Student: The target is a plasmid stabilization system protein from Cyanophyceae. Its site is a mostly helical surface with a short stretch of strand, and the binder is a nanobody.

Target sequence: MGTYSFSDAALADLETISVSLSEINPDLAIRFFEKVRDKCRQFAQFPNMGKNYSHIKTNLRGLIVENHIIFYFPRPDGIDIVRIINGYRDLESLNI

Starting binder: EVQLVESGGGLVQAGGSLGLSCSASGLTLGDFFSGWYRQAPGKQREFVARIYPLGKIIYADTVKGRFTISRDNAKNTVYLQMNSLKPEDTAVYYCSSLDYGLQEYWGQGTLVTVSS

Tutor: Every structure and binding effect we discuss is computed rather than measured. Numbering runs sequentially along each chain, with no antibody scheme. In the starting design, our first running best, CDR2 lies along target E15 to S22, CDR1 meets target L11, L14, I30 and F33, and CDR3 reaches the strand at target Y4 and F6.

Student: Tell me whether swapping in K56R and E104R affects how the binder binds the target.

Tutor: It doesn't appear to: predicted binding is about the same, so the starting design stays. In CDR2, R56 rests against target V19 as lysine does. In CDR3, R104 removes a like-charge pairing with target E34 but only grazes target I30 and F33. Framework Y37 gains contact with target I30 while CDR1 loses some hydrophobic packing, so the changes may cancel.

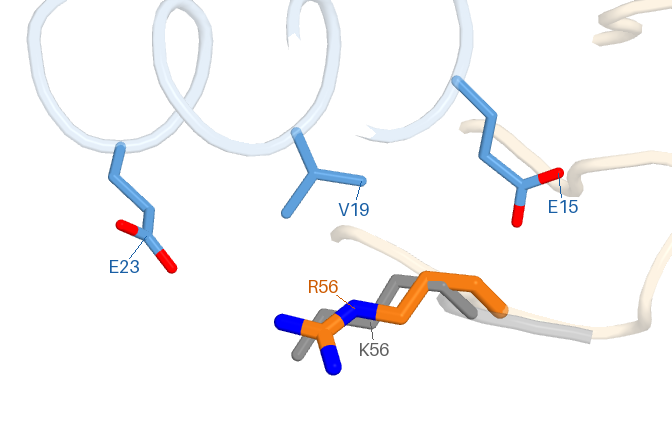
K56R beside target E15, V19 and E23, with the old side chain gray, the new one orange and target residues blue. Here and below, any dashes link polar atoms that lie close in one sampled model; the text goes by what most predictions agree on, which may be fewer bonds.

Student: How would R50I with L54Y change the binder's engagement?

Tutor: It greatly weakens predicted engagement. In the running best's CDR2, R50 hydrogen-bonds to target S22 and L54 lies against target E15. The variant has no reliable modelled placement, so its contacts can't explain the loss.

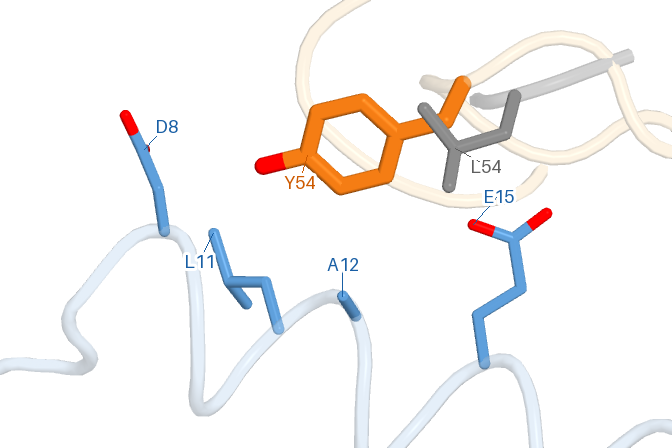
L54Y with target D8, L11, A12 and E15.

Student: Does the K56N, Y100S variant bind more tightly than the running best?

Tutor: Yes, it is predicted to bind far more tightly, and it becomes the running best. N56 keeps the contact with target V19 and adds packing and a hydrogen bond to target E15, whose carboxylate suits an amide donor. In CDR3, S100 gives up tyrosine's contact with target L11 and just brushes target F6. Binder F33 moves from target I30 toward L14 and E15. Smaller side chains may let the loops settle better, though neither swap can take sole credit.

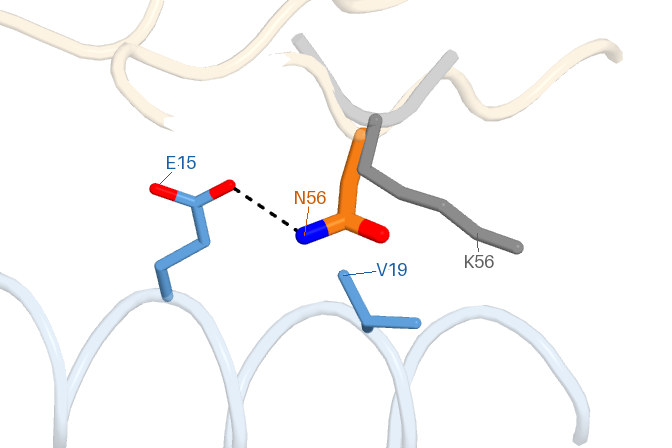
K56N with target E15 and V19.

Student: What's the verdict on N56F with I58V?

Tutor: Unfavorable, with much weaker predicted binding. F56 still touches target E15 and V19, but its ring cannot supply asparagine's hydrogen bond to E15. Nearby in CDR2, V58 keeps isoleucine's contact with target S22 using a smaller side chain. The missing bond is a plausible cause, although thinner packing could contribute.

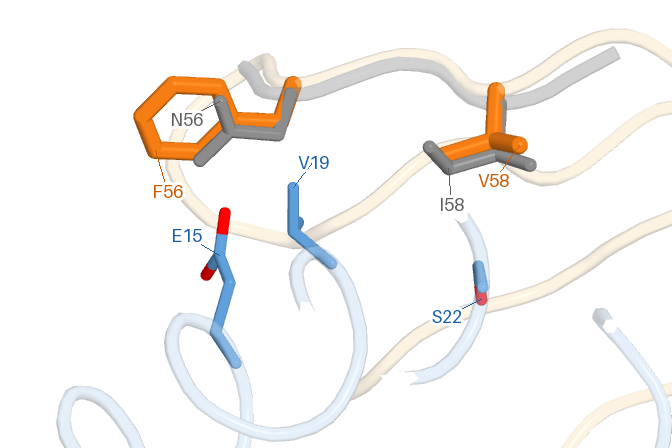
N56F and I58V with target E15, V19 and S22.

Student: Estimate whether Y52K with Q103W improves, impairs or maintains binding.

Tutor: It is expected to impair it severely. Y52 in CDR2 spreads over target E15, S18 and V19 and hydrogen-bonds to S18, whereas lysine touches only E15. In CDR3, W103 leans on target R37 and R41 but loses glutamine's hydrogen bond to R41. Binder N56 and I58 also lose contacts, suggesting a looser fit along the helix.

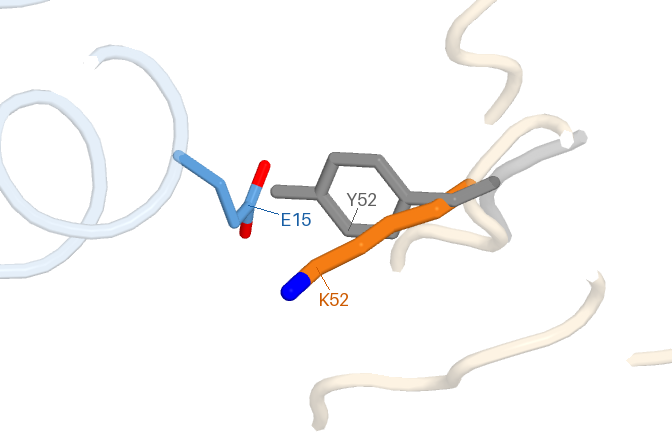
Y52K with target E15, the old binder overlaid on the new pose.

Student: Tell me whether I58V with L102F affects binding.

Tutor: It seems to: modelled binding weakens sharply. V58 still meets target S22. L102 in CDR3 nestles among target F6, L14, V36 and R37. Phenylalanine keeps those neighbors, adding target F33 and a backbone hydrogen bond to R37, while binder Q103 loses its bond to target R41. The contacts don't readily explain so large a drop.

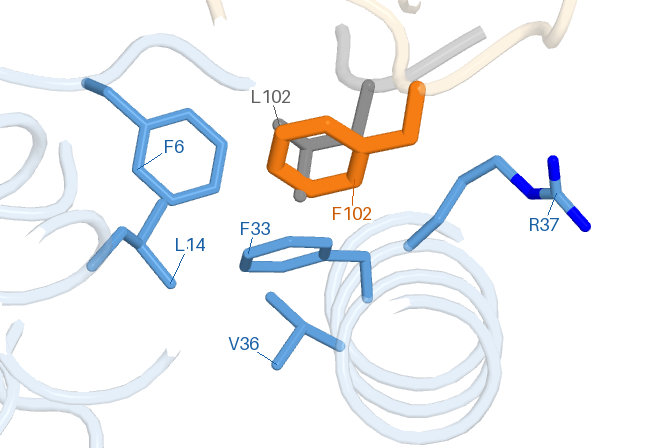
L102F with target F6, L14, F33, V36 and R37.

Student: How would G101V with L102E change engagement?

Tutor: Predicted engagement becomes much weaker. V101 touches target F6 but lacks glycine's backbone hydrogen bond to target Y4. E102 leaves leucine's largely hydrophobic pocket and rests on target Y4. Burying a carboxylate is costly, and valine restricts the backbone more than glycine, so either could unsettle CDR3.

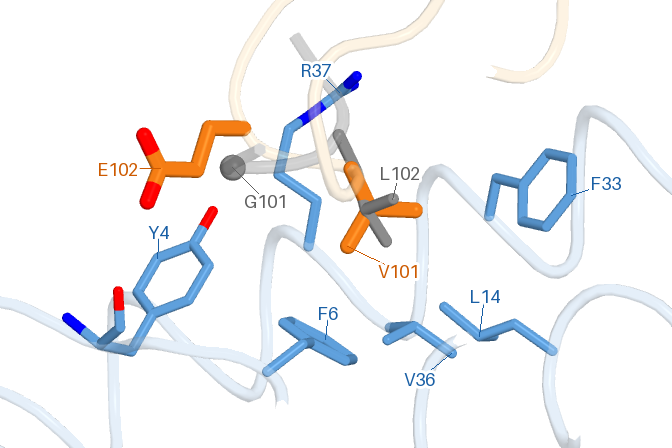
G101V and L102E with target Y4, F6, L14, F33, V36 and R37.

Student: Does the R50T, L54Q variant bind more tightly than the running best?

Tutor: No; computed binding is weaker. The short T50 loses arginine's hydrogen bond to target S22 and finds no lasting partner. Q54 keeps leucine's packing and backbone bond with target E15 but loses target A12. The whole binder shifts, and a new hydrogen bond from framework Y37 to target E34 apparently doesn't compensate.

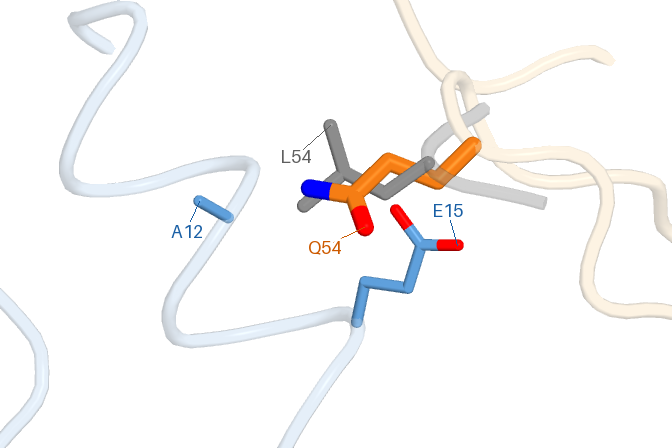
L54Q with target A12 and E15.

Student: What's the verdict on binder F33Y with L102F?

Tutor: Strongly unfavorable in the prediction. Binder F33 in CDR1 touches target L14, E15 and F33, and tyrosine retains only the last. F102 trades target L14 and V36 for Y4 and F33. Hydrogen bonds to target S22 and R41 disappear, although binder E104 gains a salt bridge to target R37. Both swaps add bulk, which may prevent close seating around target L14.

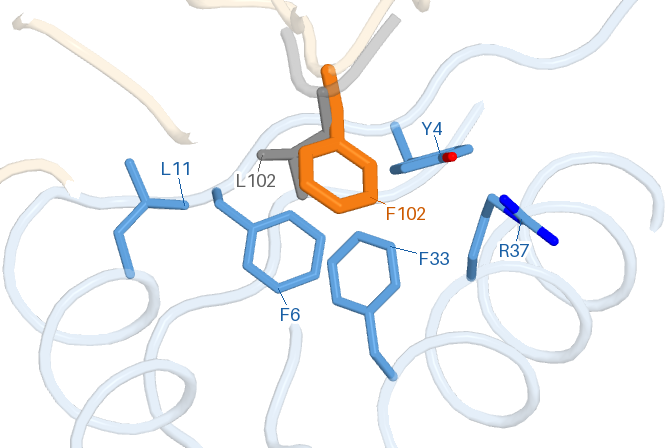
L102F with target Y4, F6, L11, F33 and R37, the old binder overlaid on the new pose.

Student: Estimate what R50Y with Y52I does to binding.

Tutor: It is expected to impair it greatly. The swaps remove the arginine that bonds to target S22 and the ring that covers target E15, S18 and V19. No dependable arrangement of the complex emerges, so what the new side chains touch is unknown.

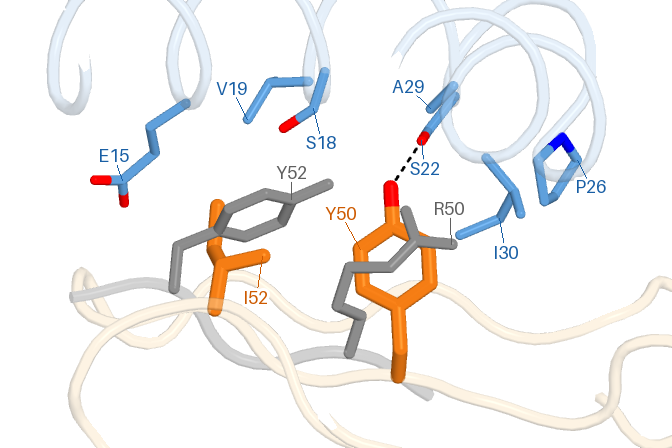
R50Y and Y52I with target E15, S18, V19, S22, P26, A29 and I30.

Student: Tell me whether Y52F with E104D affects binding.

Tutor: It seems to: predicted binding improves, and both swaps join the running best. F52 still covers target E15, S18 and V19 without tyrosine's hydrogen bond to S18, suggesting the ring matters more than the hydroxyl. Where E104 sits near the like-charged target E34, the shorter D104 forms a salt bridge with target R37. Either swap may drive the gain, which comes even though binder R50 loses its bond to target S22.

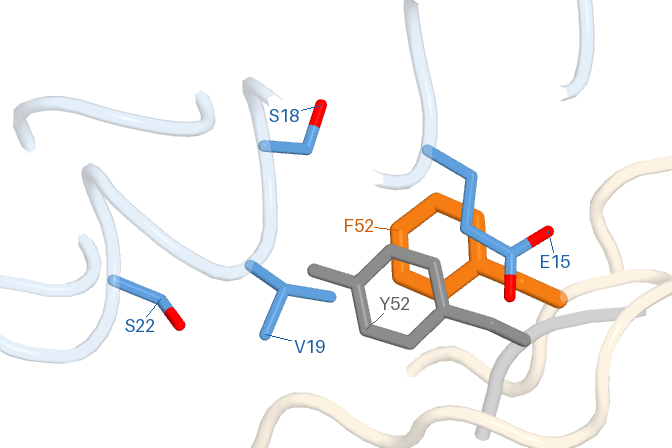
Y52F with target E15, S18, V19 and S22.

Student: How would F52L with L54F change engagement?

Tutor: It weakens modelled engagement a great deal. L52 keeps target E15 but loses S18 and V19. F54 retains leucine's contacts with target E15 and adds target L11 and A12, while binder F33 loses its hold on L11. A ring at 54 apparently can't make up for removing one at 52, and may itself hurt.

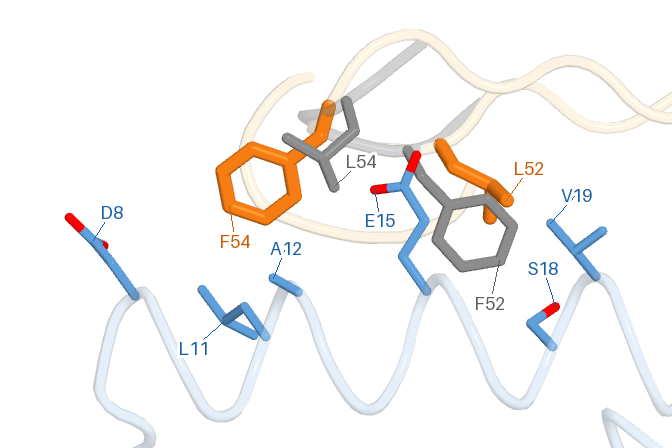
F52L and L54F with target D8, L11, A12, E15, S18 and V19.

Student: Does the L54Y, L102F variant bind more tightly than the running best?

Tutor: No; predicted binding is far weaker. Y54 keeps the contacts with target E15 and adds target A12. In the running best, L102 touches target Y4, F6, F33 and R37, with a backbone bond to R37, but F102 keeps only Y4 and F6. Binder G101 also loses its bond to target Y4, and binder F52 slips off target V19. The larger rings may disturb how both loops sit.

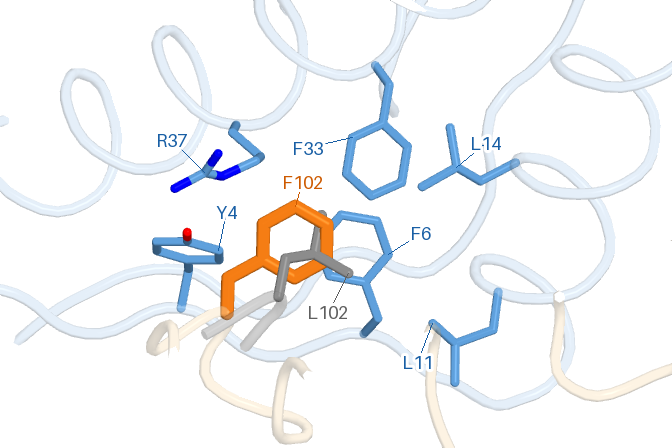
L102F with target Y4, F6, L11, L14, F33 and R37.

Student: What's the verdict on N56Y with S100W?

Tutor: Unfavorable, with far weaker computed binding. In the running best, N56 hydrogen-bonds to target E15, and S100 pairs backbone to backbone with target F6. Large rings might obstruct such close approaches, but the variant's placement is too uncertain to confirm that.

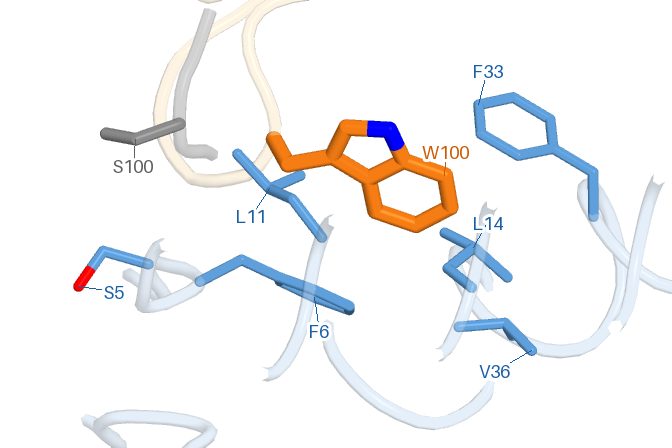
S100W with target S5, F6, L11, L14, F33 and V36, the variant overlaid on the earlier design's pose.

Student: Estimate whether F52Y with P53I improves, impairs or maintains binding.

Tutor: It likely impairs it, according to the prediction. Y52 touches target E15 and S18 but loses V19. Binder P53 only skims target E15, whereas I53 makes a backbone bond to it and reaches target L11, which binder F32 stops touching. Proline may help hold CDR2 in shape, though its effect can't be separated from the tyrosine's.

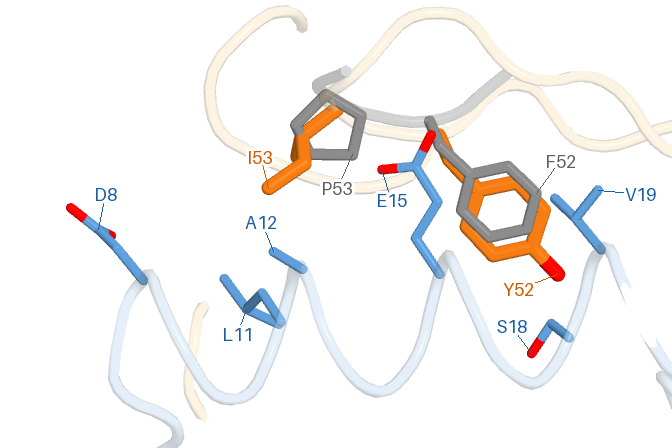
F52Y and P53I with target D8, L11, A12, E15, S18 and V19.

Student: How would I58L with S100Y change engagement?

Tutor: It sharply weakens predicted engagement. L58 keeps target S22 but exchanges target S18 for A29. Y100 reaches target L11 and loses the backbone pairing with target F6. The binder shifts, and G101's bond to target Y4 goes too, so a poorer grip on the strand is a plausible cause.

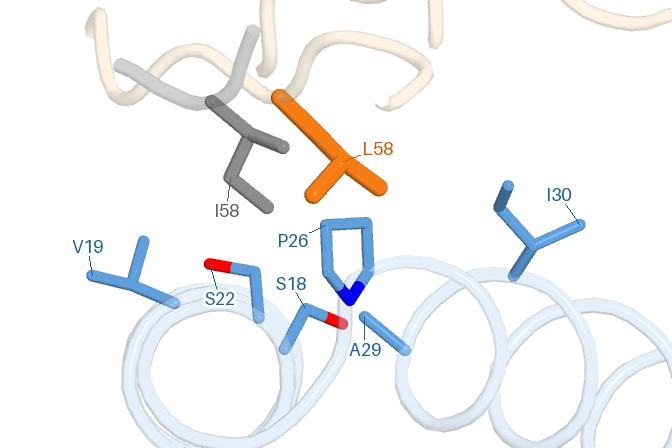
I58L with target S18, V19, S22, P26, A29 and I30.

Student: Which design comes out best overall?

Tutor: The one carrying Y52F, K56N, Y100S and E104D. It is predicted to bind far better than the start, and its interface is modelled with confidence.

Final binder: EVQLVESGGGLVQAGGSLGLSCSASGLTLGDFFSGWYRQAPGKQREFVARIFPLGNIIYADTVKGRFTISRDNAKNTVYLQMNSLKPEDTAVYYCSSLDSGLQDYWGQGTLVTVSS

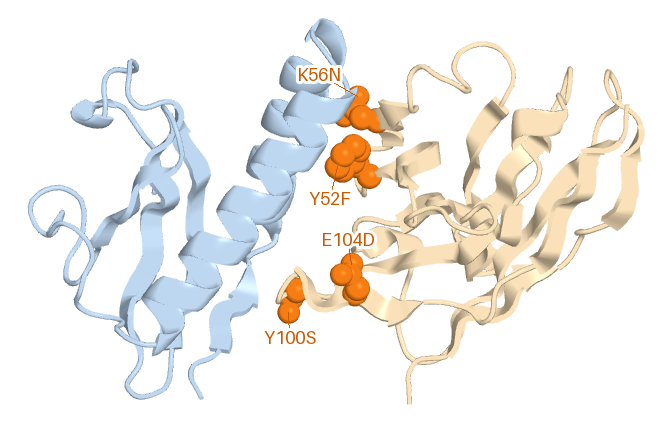
The final complex, with the target pale blue, the binder pale orange and side chains that differ from the start as orange spheres.

Student: So what does this target want from a binder?

Tutor: The swaps come in pairs, so preferences at single positions are inferences. Along the helix from target E15 to S22, the predictions favor an aromatic ring at binder 52, as with phenylalanine, and a small hydrogen-bond donor, asparagine, at 56 to meet target E15. They also favor keeping binder P53, L54 and I58. Binder F32, F33, F47 and L98 supply hydrophobic cover for target L11, L14, I30 and F33.

In CDR3, they favor small residues at 100 and 101, whose backbones bond to target F6 and Y4, leucine at 102 between strand and helix, and a short acid at 104 facing target R37.

They argue against aromatic rings at binder 54, 56, 100 and 102, a charge at 102, and losing the ring at 52. Every variant replacing binder R50 also fares worse, although its bond to target S22 appears dispensable, so the predictions favor leaving that arginine in place.